Reshaping a Minibinder Against a SnoaL-like Domain

The starting design is a 64-residue minibinder that lays two helices and a C-terminal tail against a loop-rich surface of a SnoaL-like domain-containing protein from Gammaproteobacteria. All structures and outcomes here are computed predictions, plausible but untested by experiment.

Target: MTPKQVVLGFWDAMRSNDFAKASDWLAADFEGYWPQSSELTVGRDNFTAVNAEYPANGVWEFALNSIVCEGDTVVTDVSVTDSVLKGRVITFHTVVDGLIQKQTEFWPDPFEAPAWRSQWIQVVSNN

Starting design: MTEEEKEIIDAILEILMKELREVSRKSRANGGNNSEEETARYVALVRLIRALAKRRGYGFPPFQ

Predicted complex (target, then binder):
Amino acid sequence: MTPKQVVLGFWDAMRSNDFAKASDWLAADFEGYWPQSSELTVGRDNFTAVNAEYPANGVWEFALNSIVCEGDTVVTDVSVTDSVLKGRVITFHTVVDGLIQKQTEFWPDPFEAPAWRSQWIQVVSNN
Amino acid sequence: MTEEEKEIIDAILEILMKELREVSRKSRANGGNNSEEETARYVALVRLIRALAKRRGYGFPPFQ
């Protein structure tokens, strides 16, 4: 499978909300890194637990907005919602031997459009 | 913020997060078929937790 196909398979598995199933797309020594909090999670079981224990209103919905690939690196822009919470994740996936070896995830926080540049900006509706 | 205020906020967050996880567990088990009351409880907990987390300087991403 190409790196792109691997990452698409991973997100397809995430849509099931079966995070153990999604972890089958990861290397056994997978590393997930959140630069914003300096958190590192290692291995399939930790990945599964973190996602399964995260609070949700029902199930999480995932929508792939963009996917970009160069060599073994795949970058995805995914919108996430449980109909109450709304987020967006930008993930850098490194694929090695048909498995995701590493992910670096950014979870940008929304903020109110500042007034100082409003004459050059239009505020649009989305996440 | 004093050290005492940080400790109080962290204690409240621990309690609220436990409750939110319990509400989430029930909601997940019923496939999101929540009553209006259950949804309102989830929304209220999320709002409180986000406000306190922000004040404390914690992130609260909806997913990992």

On the binder's first helix, M17, L20 and S24 pack against target P55, and R21 forms a salt bridge with target E53. Binder S24, S27 and R28 hydrogen bond to the target backbone at A56, G58 and Y54, respectively, while N34 bonds to target N57. On the second helix, Y42 bonds to target N57 and D82, and V43 and V46 meet target V84 and L85. In the tail, P61 makes a backbone hydrogen bond to target Y54, and P62 and Q64 rest on target tryptophans. Mutations always refer to the binder, and each variant is compared with the parent sequence, the best design so far.

The variant E14D, L20Y, P61F ranks lower than the parent sequence. Aromatic rings replace the leucine on target P55 and the proline beside target Y54, while E14 has no steady partner. The variant cannot be placed reliably on the target, so the cause stays open.

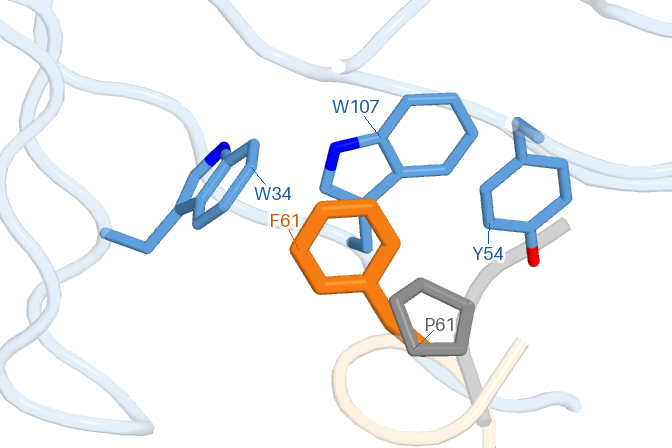
P61F near target W34, Y54 and W107, with the old side chain gray, the new one orange and target residues blue. Each close-up shows one of several predicted models, with close polar atoms joined by dashes; some don't hold up in repeat predictions, and the text doesn't count them.

Combining S24A, V43K and P61F is predicted to impair binding. Alanine lacks the hydroxyl that can bond to target A56, and lysine brings a charge to the nonpolar contact with target V84. Either could hurt, although the new arrangement is uncertain.

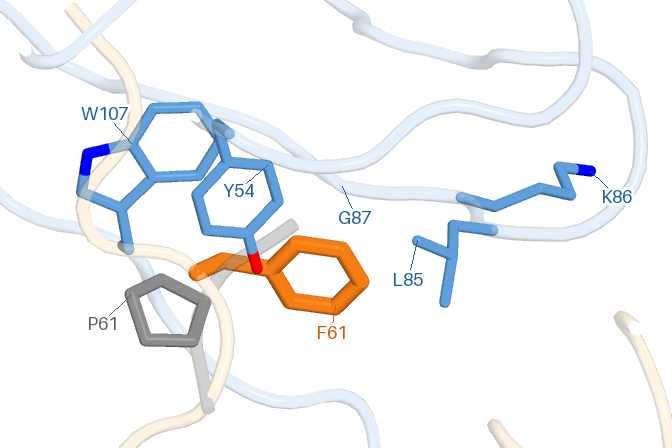
P61F with target Y54, L85, K86, G87 and W107.

V46T, F60D and P61L together are expected to reduce affinity. No dependable complex emerges, but two hydrophobic side chains near target L85 become polar or charged, which may suit that leucine poorly.

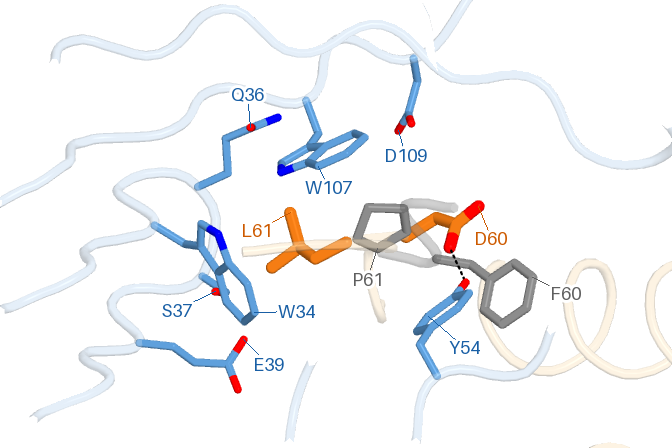
P61L and F60D with target residues including W34, Y54, W107 and D109.

With S24A, S27M and P62L, the design ranks lower. Both serines that bond to the target backbone disappear, along with the proline lying on target W60 and W107. Lost hydrogen bonds are a possible explanation, though the new contacts are unresolved.

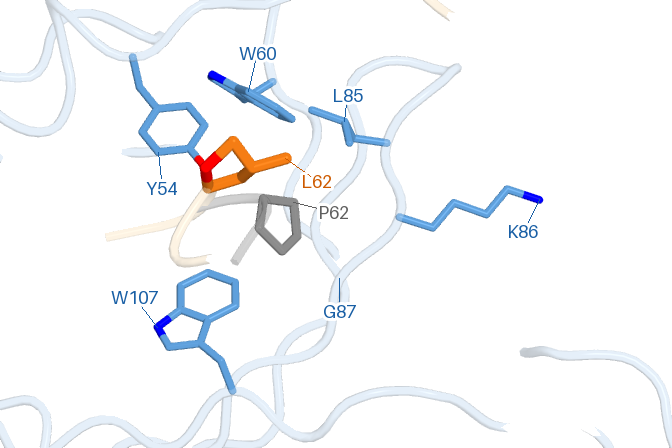
P62L with target residues including Y54, W60 and W107.

The set S24A, R28E, Y42D and F63Y is predicted to impair binding. Aspartate cannot fill the space of the Y42 ring against target A56, N57, D82 and V84, and glutamate cannot donate a hydrogen bond as R28 does. Without a trustworthy placement, these likely costs cannot be separated.

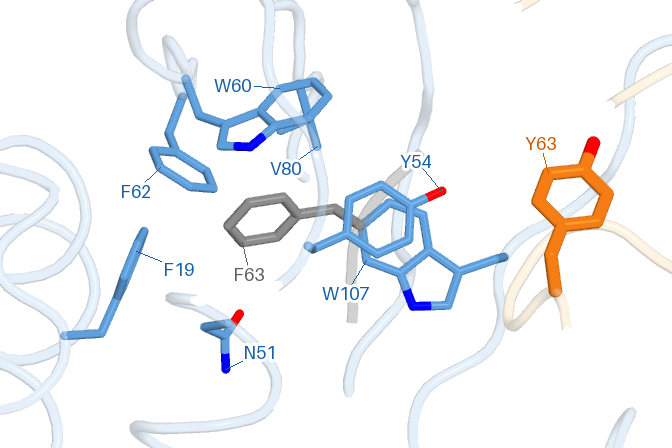
F63Y, laid onto the earlier design's pose, near target Y54, W60 and W107.

Introducing R25L, N34D and Y42W is expected to reduce affinity. Binder N34 and Y42 both bond to target N57 in the parent sequence. An added charge and a larger ring without a hydroxyl may upset that network, but how this variant sits is unclear.

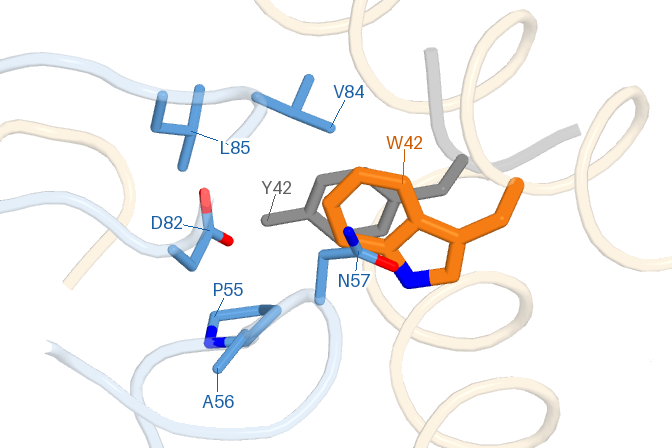
Y42W with target P55, A56, N57, D82, V84 and L85.

The variant I15E, N30R, E38D, P61F ranks about the same as the parent sequence. The first three positions have no steady target contact before or after. F61 only grazes target Y54, where proline makes a backbone hydrogen bond, so the ring finds little to do here.

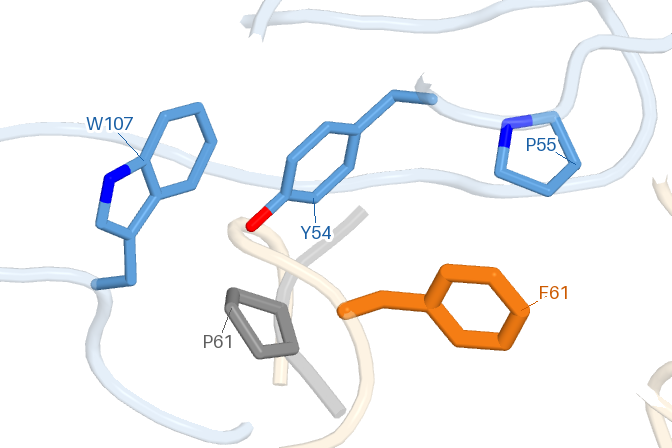
P61F with target Y54, P55 and W107.

L20Q, R21K and F60Y give a design that ranks lower. Glutamine makes the contact with target P55 more polar, lysine shortens the reach toward target E53, and tyrosine adds a hydroxyl near target L85. The modelled complex is too uncertain to say which matters.

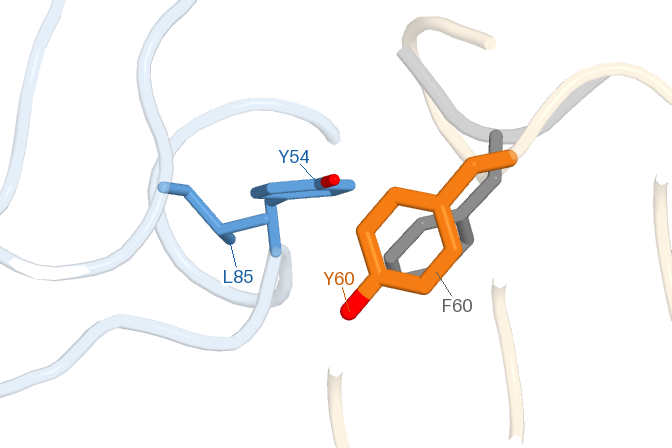
F60Y with target Y54 and L85.

Together, R28K, P61F and P62L are predicted to improve binding greatly, and this variant becomes the parent sequence. The binder shifts on the target. K28 keeps the bond to the backbone of target Y54, adds one to A52 and packs on A56. F61 retains its backbone bond to target Y54 and now lies against K86, G87 and W107. L62 leaves target W60 for W34 and Q36 while staying on W107. The backbone of binder F60 gains a bond to target D109, although M17 leaves target P55. Since P61F brings no gain in its earlier combinations, its ring probably needs one or both accompanying mutations to settle in.

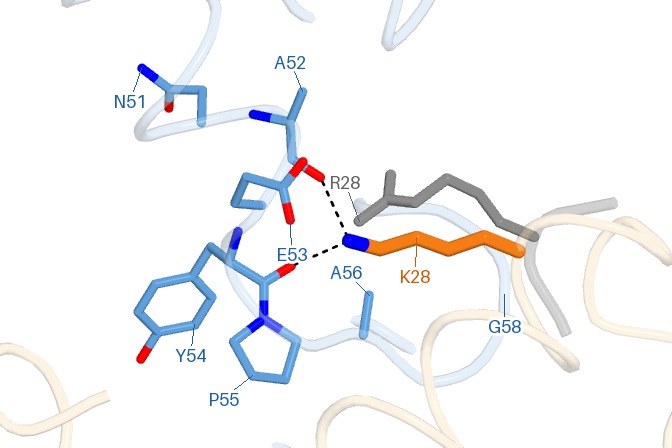
R28K with target residues including A52, Y54 and A56.

On this new parent sequence, G32A, R50F and F60H rank far lower. F50 packs on target L85, but H60 gives up both that leucine and the backbone bond to target D109, which it now merely rests against. Binder L62 also loses target Q36 and W107, suggesting that a more polar ring at position 60 unsettles the tail.

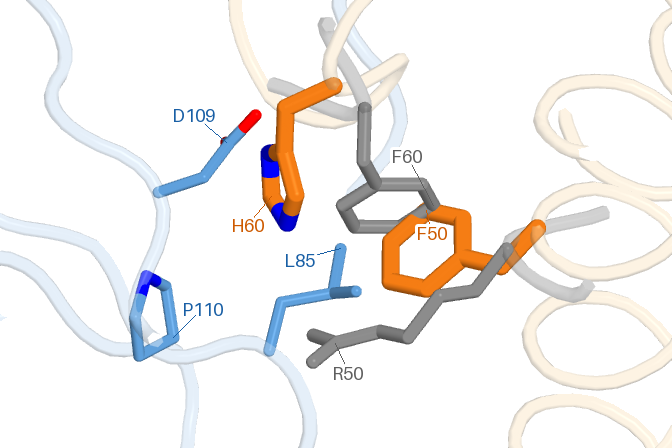
F60H and R50F with target L85, D109 and P110.

Y42A, F61Y and Q64E are expected to reduce affinity sharply. Alanine removes the ring and hydroxyl linking target N57 and D82, position 61 gains a polar group at a packed site, and an acid replaces the amide bonded to target Y54. Each is a plausible cost, and no clear binding mode remains to distinguish them.

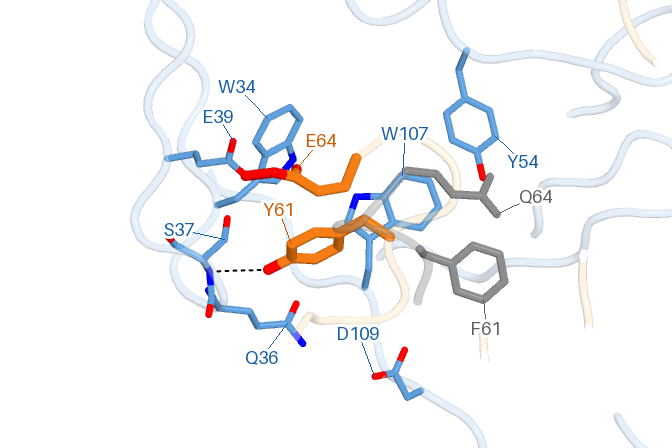
F61Y and Q64E with target residues including W34, Y54 and W107.

The combination S24Y, V46M and Q64N ranks far lower. Y24 spreads over target E53 to A56 and bonds to the backbone of A52, while binder K28 loses its bonds to target A52 and Y54. The bulky ring appears to displace the lysine. M46 still meets target L85, but N64 loses the hydrogen bond to target Y54, which may add to the cost.

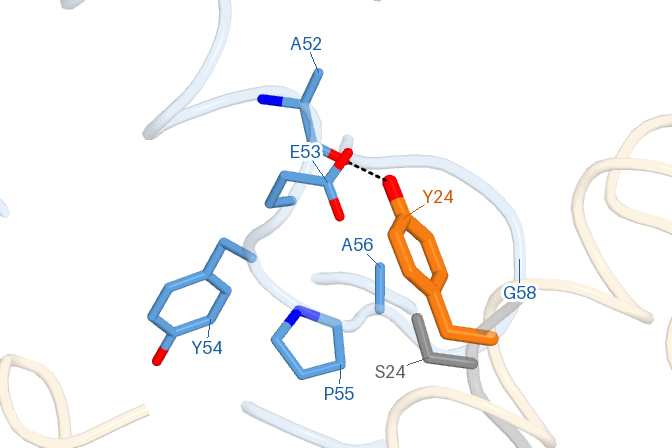
S24Y with target A52 through A56 and G58.

E7A, L20Y and L48E are expected to enhance affinity, and all are carried forward. Y20 packs on target P55 as leucine does, while positions 7 and 48 stay off the interface. Binder K28 and Q64 now also touch P55, and S27 gains a bond to target N57, though Y42 stops packing on target D82. Aromatic rings often stack well on proline, making Y20 a reasonable but unproven source of the gain.

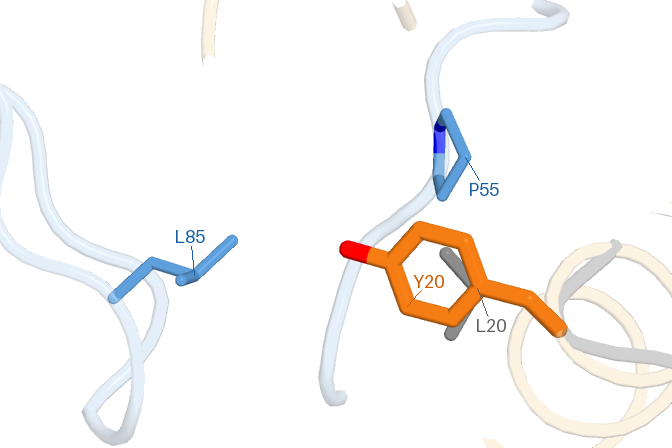
L20Y with target P55 and L85.

The variant S24G, K28E, V46I is predicted to impair binding severely. Its position on the target is undetermined. Glycine removes the serine hydroxyl and tends to loosen helices, and glutamate cannot donate hydrogen bonds to the backbone carbonyls of target A52 and Y54, so the first helix probably loses its hold.

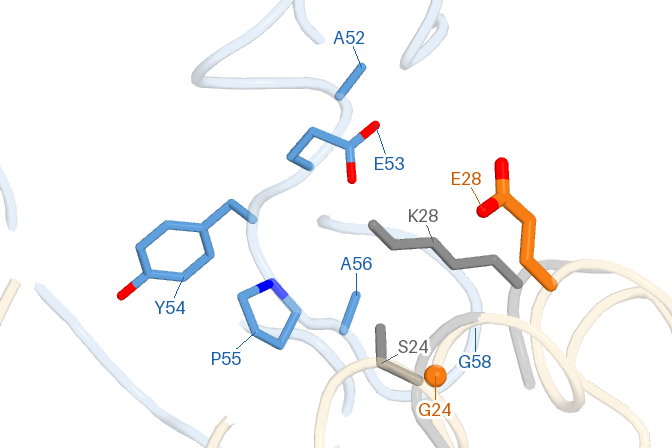
K28E and S24G, laid onto the earlier design's pose, near target A52, Y54 and A56.

T2S, E14D and V43I leave predicted binding essentially unchanged, and the parent sequence stays. Positions 2 and 14 make no lasting target contact, and I43 meets target V84 just as valine does. That site seems to tolerate an extra carbon, although binder Q64 slips off target P55.

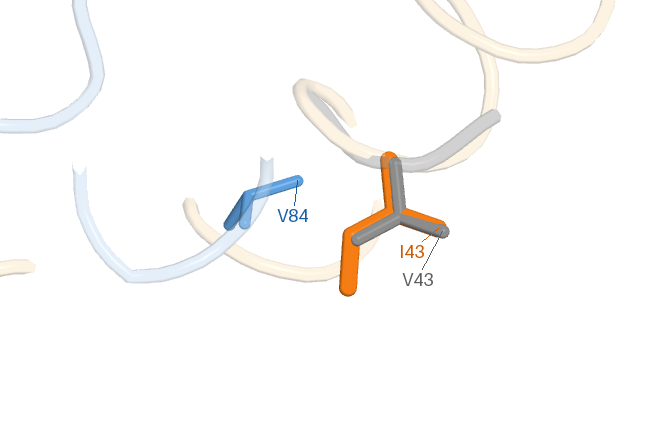
V43I with target V84.

With K28R, E48L, A51L and Y58W, the design ranks far lower. Arginine bonds to the backbone of target N51 in place of A52, while keeping Y54. In the tail, W58 loses a faint contact with target D109, F61 loses its backbone bond to that residue, and Q64 leaves target P55. Lysine may fit better at position 28, but the other mutations could share the blame.

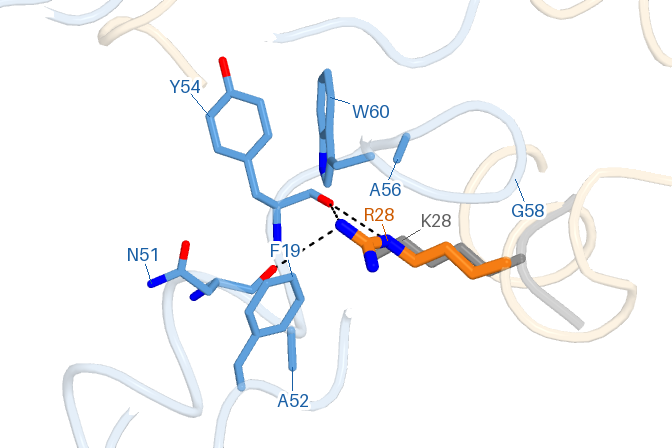
K28R with target residues including N51, A52, Y54 and A56.

Y20F, S27V and Y58F are expected to reduce affinity substantially. Both phenylalanines keep the contacts of the tyrosines they replace. V27 still packs on target N57 but cannot hydrogen bond to it or to the G58 backbone, making the missing serine hydroxyl the likeliest cause. Binder K28 and Q64 also leave target P55, and F61 loses its bond to target D109.

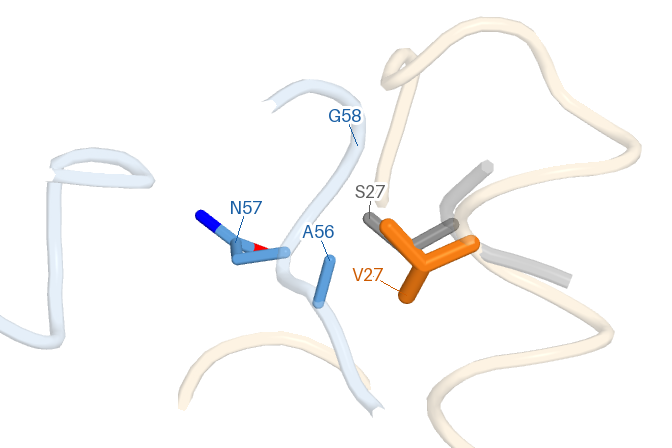
S27V with target A56, N57 and G58.

The variant T2S, I15P, A51V, Q64I ranks higher and becomes the parent sequence. I64 packs on target Y54 and P55 as glutamine does, and a nonpolar side chain may suit those rings better. The other mutations lie off the interface, and K28 loses its contact with target P55. The contacts do not fully explain the gain, particularly as proline usually strains a helix.

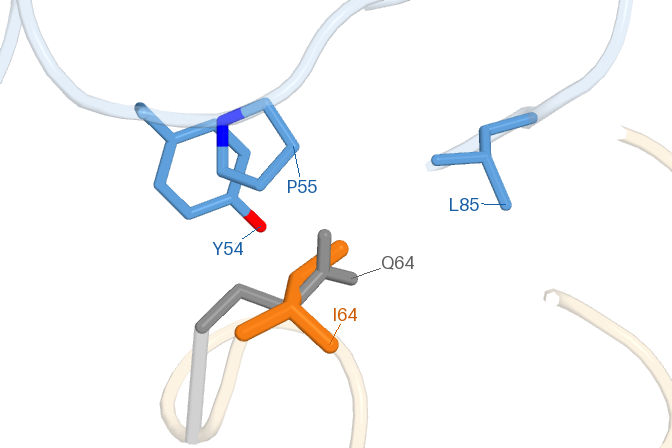
Q64I with target Y54, P55 and L85.

R21K, F60Y and F61W are predicted to impair binding markedly. Position 21 remains peripheral, and Y60 keeps the contacts of phenylalanine. W61 adds packing on target Y54 and W60 but loses the backbone bond to target D109. The larger ring may pull the tail out of alignment even as it touches more of the target.

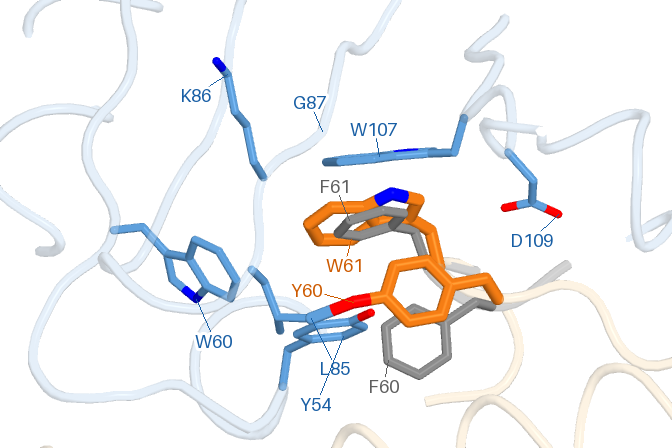
F61W and F60Y with target residues including Y54, W60, W107 and D109.

The best design overall carries T2S, E7A, I15P, L20Y, R28K, L48E, A51V, P61F, P62L and Q64I. It ranks far higher than the starting design, and its interface is predicted with confidence.

Final design: MSEEEKAIIDAILEPLMKEYREVSRKSKANGGNNSEEETARYVALVREIRVLAKRRGYGFFLFI

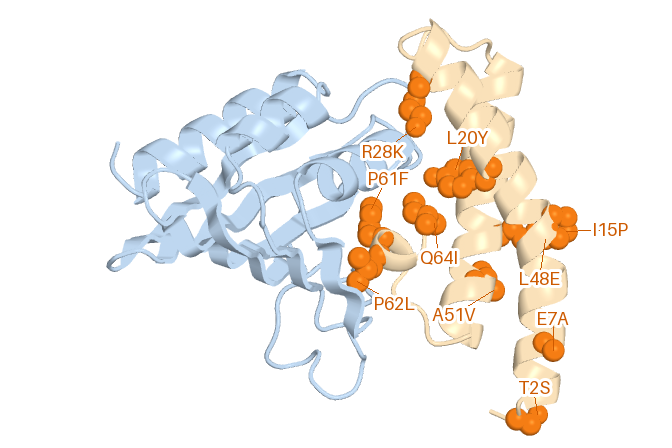
The final complex, with the target pale blue, the binder pale orange and side chains that differ from the start as orange spheres.

The predictions favor a binder that offers hydrogen bonds to the target backbone from A52 to G58 and surrounds them with nonpolar packing. On the first helix, this means small hydroxyl side chains at 24 and 27 and lysine at 28, with tyrosine at 20 fitting against target P55. Binder N34 and Y42 supply polar partners for target N57, with Y42 also reaching D82, while modest hydrophobic residues at 43 and 46 cover target V84 and L85. In the tail, the favored arrangement is phenylalanine at 60 and 61, leucine at 62 and isoleucine at 64, which covers target L85, W107, W34 and Y54 and leaves the backbone able to bond to target D109.

The predictions disfavor variants that remove either serine, put an acid at 28, replace Y42, or bring more polar or larger side chains to 60 and 61. Because every variant combines mutations, these preferences are inferences, but together they suggest that extra bulk is a poor trade on this target when it displaces backbone hydrogen bonds.